Student: How does a binder grip a site that mixes exposed backbone, aromatic rings and charges of both signs? That is the problem posed by this bacterial cupin type-2 domain-containing protein.

The target sequence is: MQPEHGNLLADVPAGAVQECFQPLLERPGLRIERIVSNGQASPEGFWYDSAEAEWVLLVSGSAAIEIEGQSGQHPMKPGDWLHLPAHCRHRVAWTDASQPSVWLAVHHNAG

The starting minibinder is: QNKNNLKIEVFRYPGLPPEIKMLVTRESGSEYVKLFSVESPSNEEEVVQARLDEVIAFLAERYGAKSVEVKYIDLNQ

Co-folded model of the target and the binder:
């Protein structure tokens, strides 16, 4: 296996009409990806309800996550991370409409 | 390019308004199964279906699907 390298802030697609997903690593029980949002948010009534746990970091931009069962929104600024257990329902309440938001997401086994 | 067929199974559970789960399978080179939950603001069928249509369109766009197969499964009985 050859070493790989990159920069999460390189070649950031700005102004895209939908979120952009870039796989960075995929192994059994582990997926790491970059997500770039350009103002997109989850549709009303929609919840992620994944069988995998997710550790997510906001690298740049701004956003808010809504977690089922918690009042209000969980705002995120660069450097903030959130670990969401499997089946922890959440949604993206909003992402920054004036600049791209860059996320690093790690999906891993629940166990 | 064009490798993405999306299969969505829409499970409707008893409730007022109904509890709905969507099991999404991508048929690209790596098959993927994802689960989502959907809430409707009412139990009126036209409202429920409008919400489902909106979410299905969102998922199709998000995954760049060339075709979408939807199967509705009503667990209310």
């Amino acid at each position: 296996m050859q070493p790989e390298h990159g920069n999460l802030l390189a070649d950031v697609p700005a102004g895209a009409v939908q979120e952009c997903f870039q796989p960075l690593l995929e192994r059994p029980g582990l997926r790491i990806e970059r997500i770039v949002s350009n103002g997109q948010a989850s549709p009303e009534g929609f919840w992620y309800d994944s069988a995998e746990a997710e550790w997510v970091l906001l690298v740049s931009g701004s956003a808010a996550i809504e977690i089922e069962g918690q009042s209000g929104q969980h705002p995120m600024k660069p450097g903030d991370w959130l670990h969401l257990p499997a089946h922890c329902r959440h949604r993206v309440a909003w992402t920054d409409a004036s600049q791209p938001s860059v996320w690093l997401a790690v999906h891993h086994n629940a166990g | 390019q064009n490798k993405n067929n999306l299969k969505i199974e829409v499970f409707r559970y008893p409730g007022l308004p109904p509890e709905i789960k969507m099991l999404v399978t991508r048929e690209s080179g790596s098959e993927y199964v994802k689960l989502f939950s959907v809430e409707s603001p009412s139990n009126e069928e036209e409202v429920v279906q409008a919400r489902l249509d909106e979410v299905i369109a969102f998922l199709a766009e998000r995954y760049g699907a060339k075709s979408v197969e939807v199967k509705y499964i009503d667990l209310n009985q």

Tutor: The binder lays its third strand along the target's backbone at Gly45, Trp47 and Asp49, while its helix covers target Phe46. Every structure here, and every verdict on binding, comes from computation rather than measurement. Each mutant is compared with the parent sequence, meaning the best design up to that point.

Student: What does Phe58→Met + Arg62→Val do in the binder's helix?

Tutor: It is predicted to destabilize the complex severely. In the parent, Phe58 rests against target Pro43 and Phe46, while Arg62 pairs with target Glu19 and touches Phe21 and Tyr48. The mutant has no reliable placement. Losing either the ring or the long, charged side chain could be responsible.

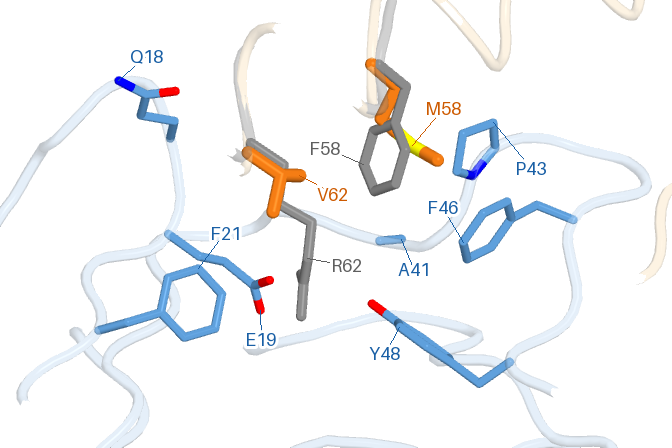
Phe58→Met + Arg62→Val is overlaid on the parent pose near target Glu19, Phe21, Pro43 and Phe46, with old side chains gray, new ones orange and target residues blue. Only one of the repeated predictions is pictured each time, with dashes for its possible hydrogen bonds; the text counts only contacts that most of the models share.

Student: And Phe11→Val + Glu61→Arg, in the first strand and the helix?

Tutor: Computed binding goes up, and this becomes the parent sequence. Position 11 has no stable target contact either way, and position 61 touches target Gln18 before and after. Elsewhere, binder Arg26 gains a salt bridge to target Glu26, while bridges to target Asp49 and Arg89 disappear. These contacts do not clearly explain the gain.

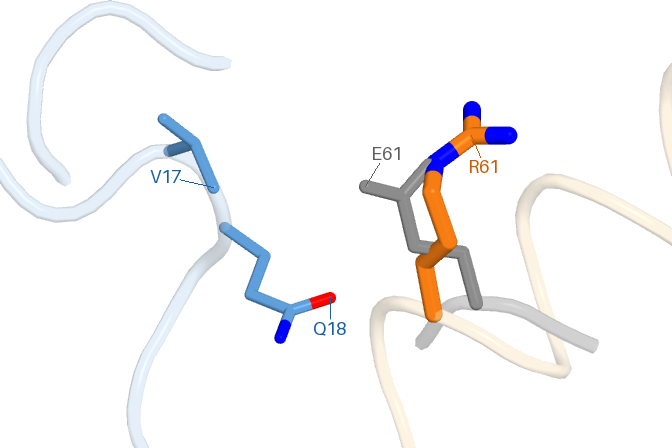
Glu61→Arg is shown beside target Val17 and Gln18.

Student: What about Ser37→Tyr + Ala65→Gly?

Tutor: That pair is predicted to be very harmful. Binder Ser37, in the third strand, shares a backbone hydrogen bond with target Trp47, whereas the binder's loop residue Ala65 has no steady partner. The mutant finds no dependable pose. A bulky tyrosine may obstruct strand pairing, though glycine could also loosen the binder.

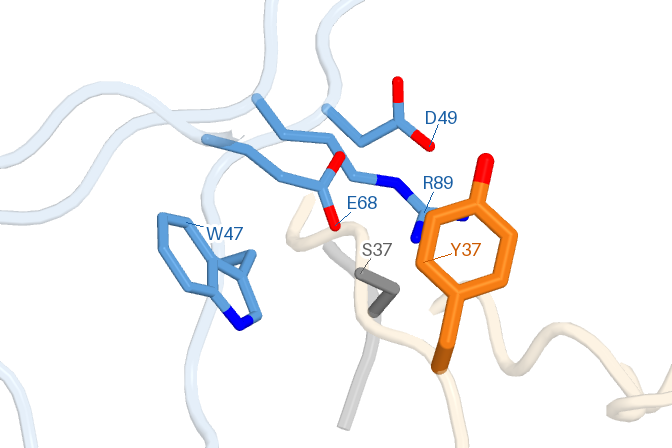
Ser37→Tyr is overlaid on the parent pose near target Trp47, Asp49 and Arg89.

Student: How does Phe36→Leu + Ser37→Val fare in that strand?

Tutor: It is predicted to be harmless, without improving on the parent, which stays. Leu36 keeps the phenylalanine's contact with target Phe46 but loses Tyr48, which binder Lys34 now touches. Valine, which generally suits strands, preserves the backbone bond to target Trp47 and leans against Asp49 and Arg89. Small gains and losses may cancel.

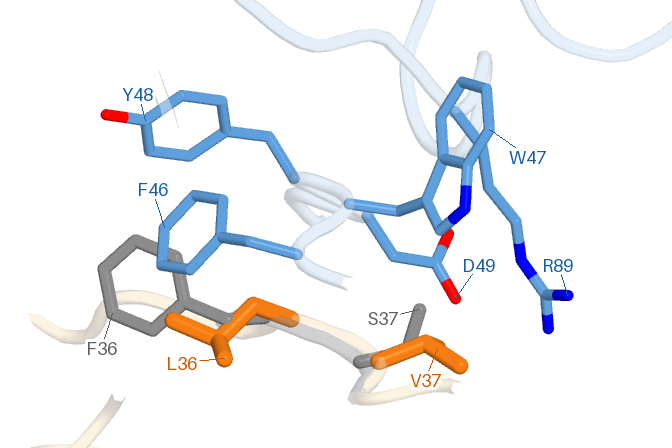
Phe36→Leu + Ser37→Val appears with target Phe46, Trp47, Tyr48, Asp49 and Arg89.

Student: Suppose the mutant is Phe36→Met + Leu59→Tyr.

Tutor: Computed binding goes down sharply. Binder Phe36 and Leu59 converge on target Phe46 from the strand and the helix, and with both replaced no trustworthy arrangement emerges. A flexible methionine and a larger, more polar tyrosine may fit poorly around that ring, but their effects cannot be separated.

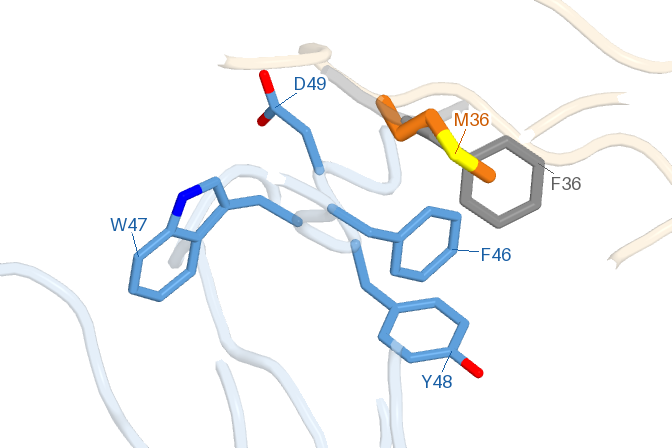
Phe36→Met is overlaid on the parent pose beside target Phe46 and Tyr48.

Student: What happens with Ser30→Arg + Lys34→Glu, both in the third strand?

Tutor: They are predicted to stabilize the complex, and both enter the parent sequence. Binder Lys34 holds a positive charge near target Arg31, and glutamate turns that likely repulsion into a salt bridge. Position 30 trades a hydrogen bond to target Glu26 for simple contact. The charge reversal is an appealing explanation, although it is not tested alone.

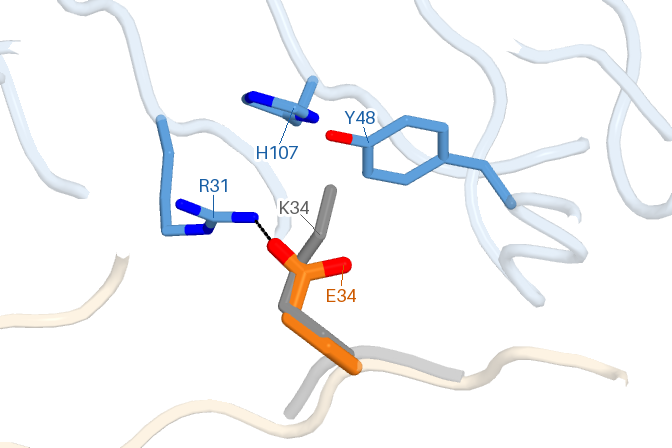
Lys34→Glu is shown with target Arg31, Tyr48 and His107.

Student: And the single loop replacement Leu16→Lys?

Tutor: It is predicted to be helpful and is carried forward. Neither side chain has a lasting contact with the target. Elsewhere, binder Glu19 regains its salt bridge to target Arg89, binder Arg62 switches from target Glu19 to Glu33, and binder Arg51 loses a bridge to target Glu44. The benefit seems indirect, and its cause is unclear.

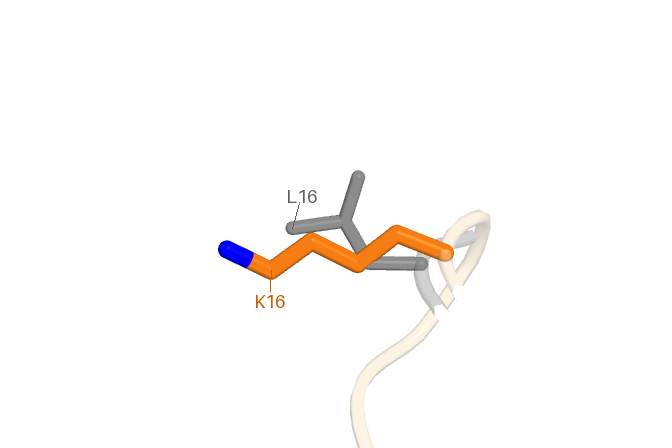
Leu16→Lys is shown with no target residue near enough to draw.

Student: What comes of Glu39→Lys + Gly64→Asn, also in loops?

Tutor: Computed binding goes down. Lys39 keeps the backbone bond to target Gly45 and replaces a like-charge encounter with target Glu68 by a salt bridge, but loses glutamate's hydrogen bond to target Trp47. Position 64 has no regular target contact either way, though glycine may suit the loop's shape. A new charge pair does not guarantee a better prediction.

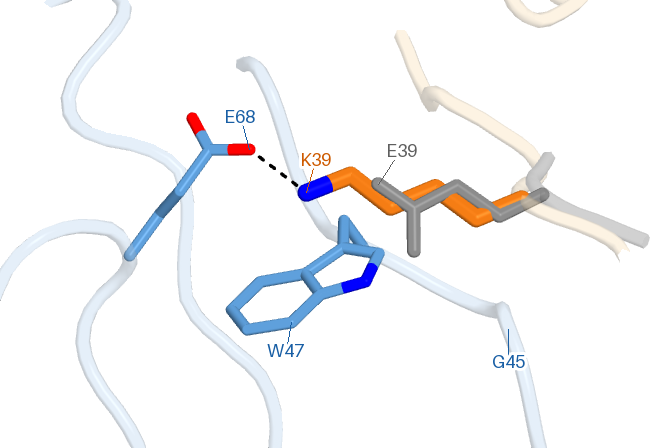
Glu39→Lys appears beside target Gly45, Trp47 and Glu68.

Student: How about Tyr32→Trp + Phe36→Leu in the third strand?

Tutor: This mutant is predicted to destabilize the complex. Either ring at position 32 lies against target Arg31, while Leu36 again keeps target Phe46 and gives up Tyr48. Binder Glu19 also loses its bridge to target Arg89. Since leucine is tolerated alongside Val37 in an earlier parent, the cost may come from tryptophan or from the different context.

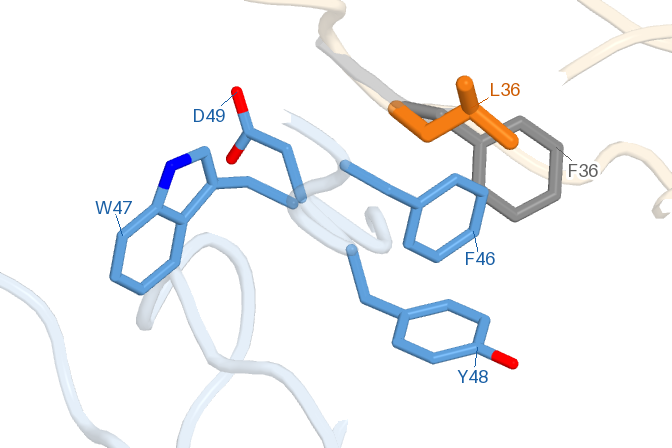
Phe36→Leu is shown near target Phe46 and Tyr48.

Student: What does Val33→Ile + Glu39→Lys give?

Tutor: Computed binding is essentially unchanged, so the parent stays. Binder position 33, in the third strand, has no consistent target partner before or after. Lys39 again gains the bridge to target Glu68 and loses the hydrogen bond to Trp47. That may be an even trade, which casts suspicion on Gly64→Asn in the earlier pair without proving it responsible.

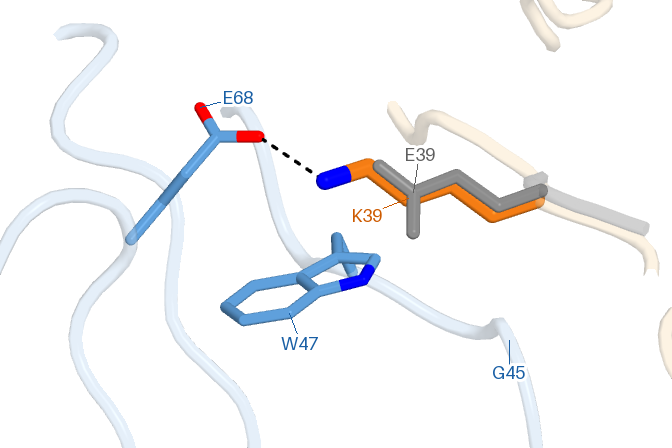
Glu39→Lys is drawn with target Gly45, Trp47 and Glu68.

Student: And Phe36→Pro + Glu46→Ala?

Tutor: The pair is predicted to be highly harmful. The binder shifts, position 36 leaves target Phe46 and Tyr48 for Arg89, and binder Tyr32 and Glu34 both lose target Arg31. Binder position 46, in the helix, has no steady contact in either form. Proline lacks a backbone NH and tends to distort strands, making it the likelier cause.

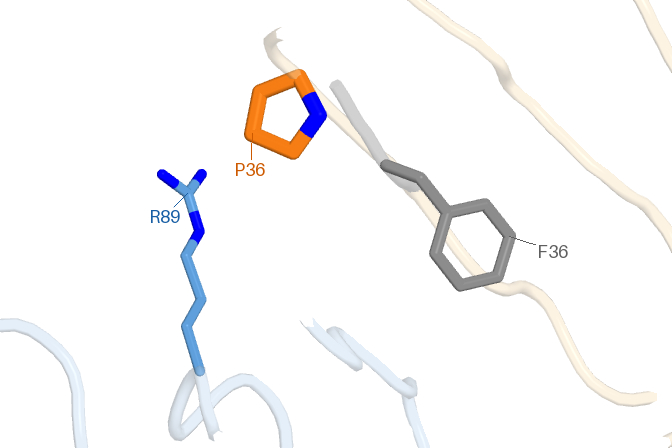
Phe36→Pro appears near target Arg89, with the parent binder overlaid on the mutant's pose.

Student: What does Arg30→Met do by itself?

Tutor: Computed binding goes down steeply. Binder Arg30 only grazes target Glu26, Arg27 and Pro28. Methionine settles against the first two, but the pose moves and binder Arg26 loses its salt bridge to target Glu26. A nonpolar side chain here may draw the binder into a less favorable position than a polar one does.

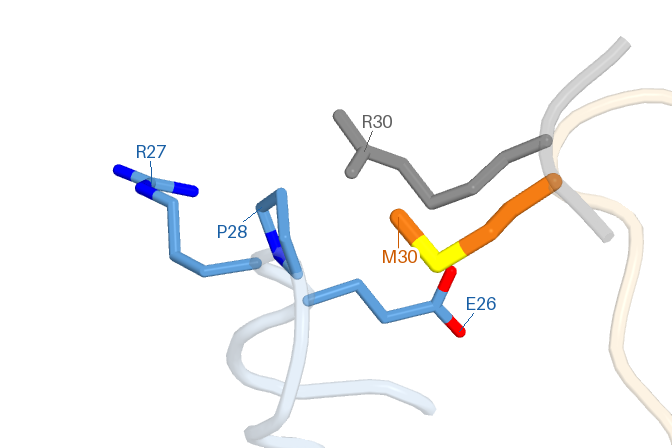
Arg30→Met is shown beside target Glu26, Arg27 and Pro28.

Student: What about Arg26→Tyr + Glu39→Leu, in the second strand and a loop?

Tutor: Together they are predicted to destabilize the complex greatly. Tyr26 cannot form arginine's salt bridge to target Glu26 and merely brushes target Arg31. Leu39 retains the backbone bond to target Gly45 and still touches Trp47, but its side chain cannot hydrogen-bond. Either lost polar interaction could matter.

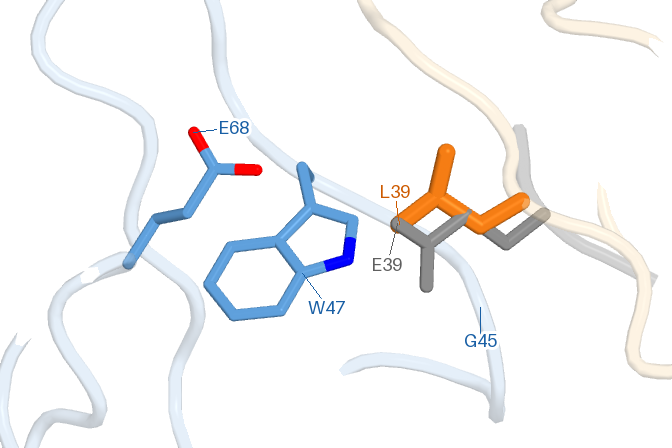
Glu39→Leu appears with target Gly45, Trp47 and Glu68.

Student: How does Glu34→Trp turn out?

Tutor: It is predicted to be severely harmful. The salt bridge to target Arg31 is no longer possible, and the binder cannot be placed with confidence. Earlier parents dock even with lysine here, so tryptophan's bulk probably adds to the cost of losing the charge.

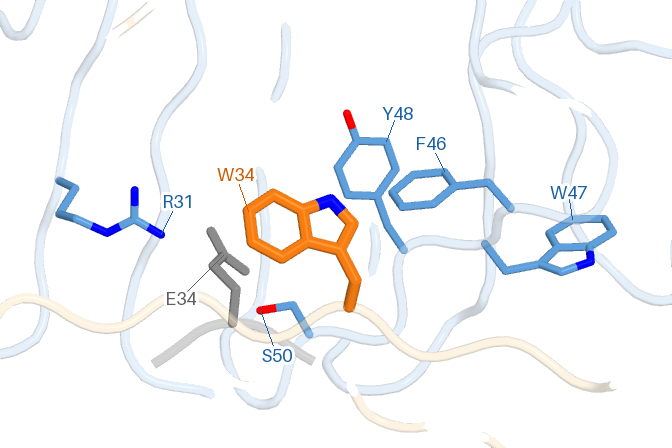
Glu34→Trp is overlaid on the parent pose near target Arg31, Tyr48 and Ser50.

Student: And Glu39→Leu + Arg62→Tyr?

Tutor: Computed binding goes far down. Leu39 again lacks the hydrogen bond to target Trp47. On the helix, Tyr62 still touches target Phe21 and hydrogen-bonds to target Glu19 and Tyr48, but arginine's salt bridge to target Glu33 is gone, as is the bridge from binder Arg26 to target Glu26. The new bonds apparently fail to compensate.

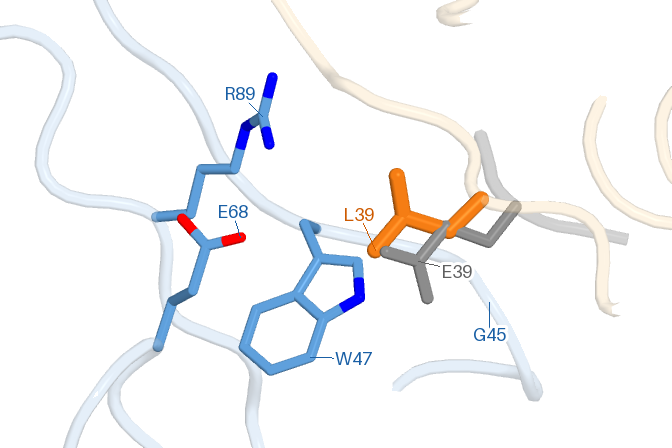
Glu39→Leu is shown among target Gly45, Trp47, Glu68 and Arg89.

Student: What is the result of Glu39→Lys + Arg62→Ala?

Tutor: This combination is predicted to destabilize the complex strongly. Lys39 pairs with target Glu68 but also approaches the like charge of target Arg89. Ala62 loses the bridge to target Glu33 and scarcely reaches Phe21. Because Lys39 is tolerated alongside Ile33, the shortened side chain at 62 is the stronger suspect.

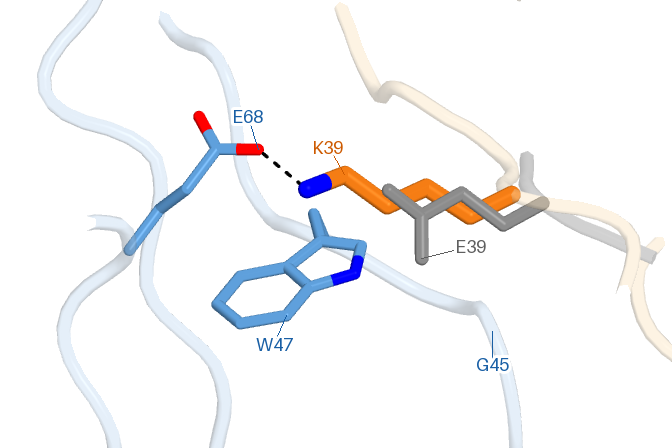
Glu39→Lys is seen next to target Gly45, Trp47 and Glu68.

Student: What follows from Phe36→Trp + Ser37→Phe?

Tutor: They are predicted to be very harmful. The binder changes position, with Trp36 only skimming target Gly45 and Phe46 instead of resting on Phe46 and Tyr48. Phe37 touches target Gly45, and the backbone bonds from binder positions 37 and 35 to target Trp47 and Asp49 are lost. The enlarged side chains probably crowd the paired strands apart.

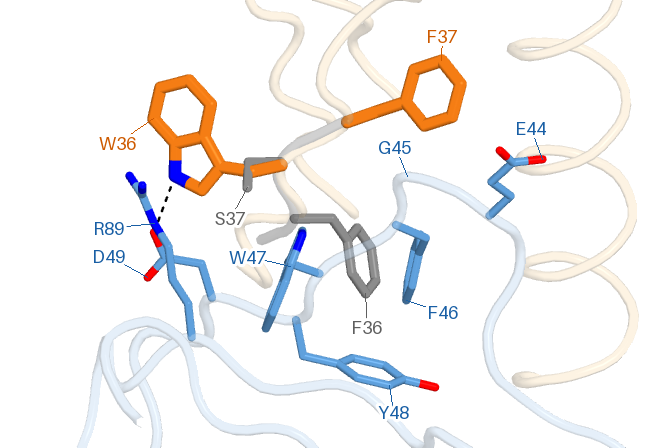
Phe36→Trp + Ser37→Phe appears along target Glu44 through Asp49, with Arg89.

Student: And Arg62→Tyr alone?

Tutor: Computed binding goes down by a large margin. Tyrosine keeps contact with target Phe21 and hydrogen-bonds to target Glu19, but forfeits the salt bridge to target Glu33. The predicted damage therefore needs no change at binder position 39. This patch seems to favor arginine's combination of reach and positive charge.

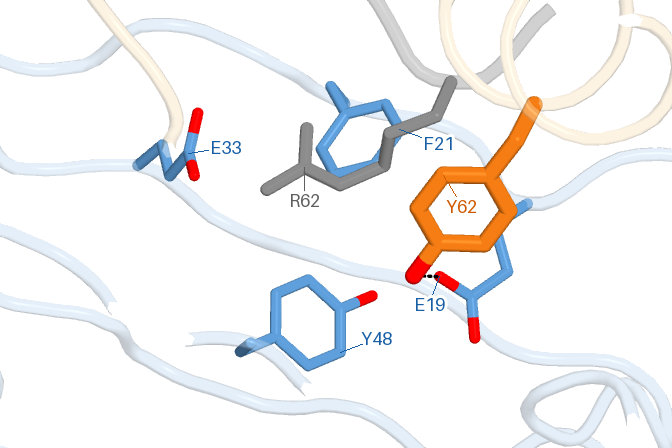
Arg62→Tyr is shown with target Glu19, Phe21, Glu33 and Tyr48.

Student: Which design comes out best overall?

Tutor: The one carrying Phe11→Val + Leu16→Lys + Ser30→Arg + Lys34→Glu + Glu61→Arg. Its predicted binding is far better than the starting design's, and its interface is modelled with confidence.

Its sequence is: QNKNNLKIEVVRYPGKPPEIKMLVTRESGREYVELFSVESPSNEEEVVQARLDEVIAFLARRYGAKSVEVKYIDLNQ

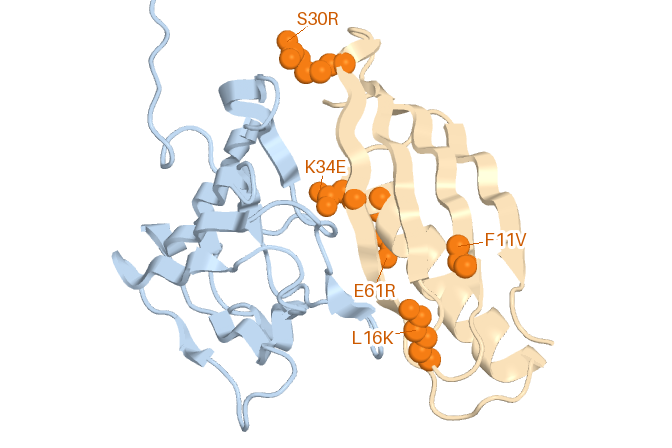
The whole final complex shows the target in pale blue, the binder in pale orange and side chains that differ from the start as orange spheres.

Student: So what does this target want from a binder?

Tutor: The predictions favor backbone pairing from binder positions 35, 37 and 39 to target Asp49, Trp47 and Gly45, with a compact residue such as serine or valine at 37. Beside that, they favor a hydrophobic cluster of binder Phe36, Val55, Phe58 and Leu59 around target Phe46.

Around this core they favor matched charges: binder Glu34 with target Arg31, binder Arg26 with target Glu26, binder Glu19 with target Arg89, and binder Arg62 with target Glu33. Binder position 39 accommodates glutamate or, in one combination, lysine, and Lys16 is preferred over leucine despite having no steady contact.

The clearest things to avoid in the binder are methionine at 30, tryptophan at 34 and tyrosine at 62, each predicted to be very harmful alone. Paired replacements also argue, less directly, against proline at 36, aromatic rings at 37 and short side chains at 62.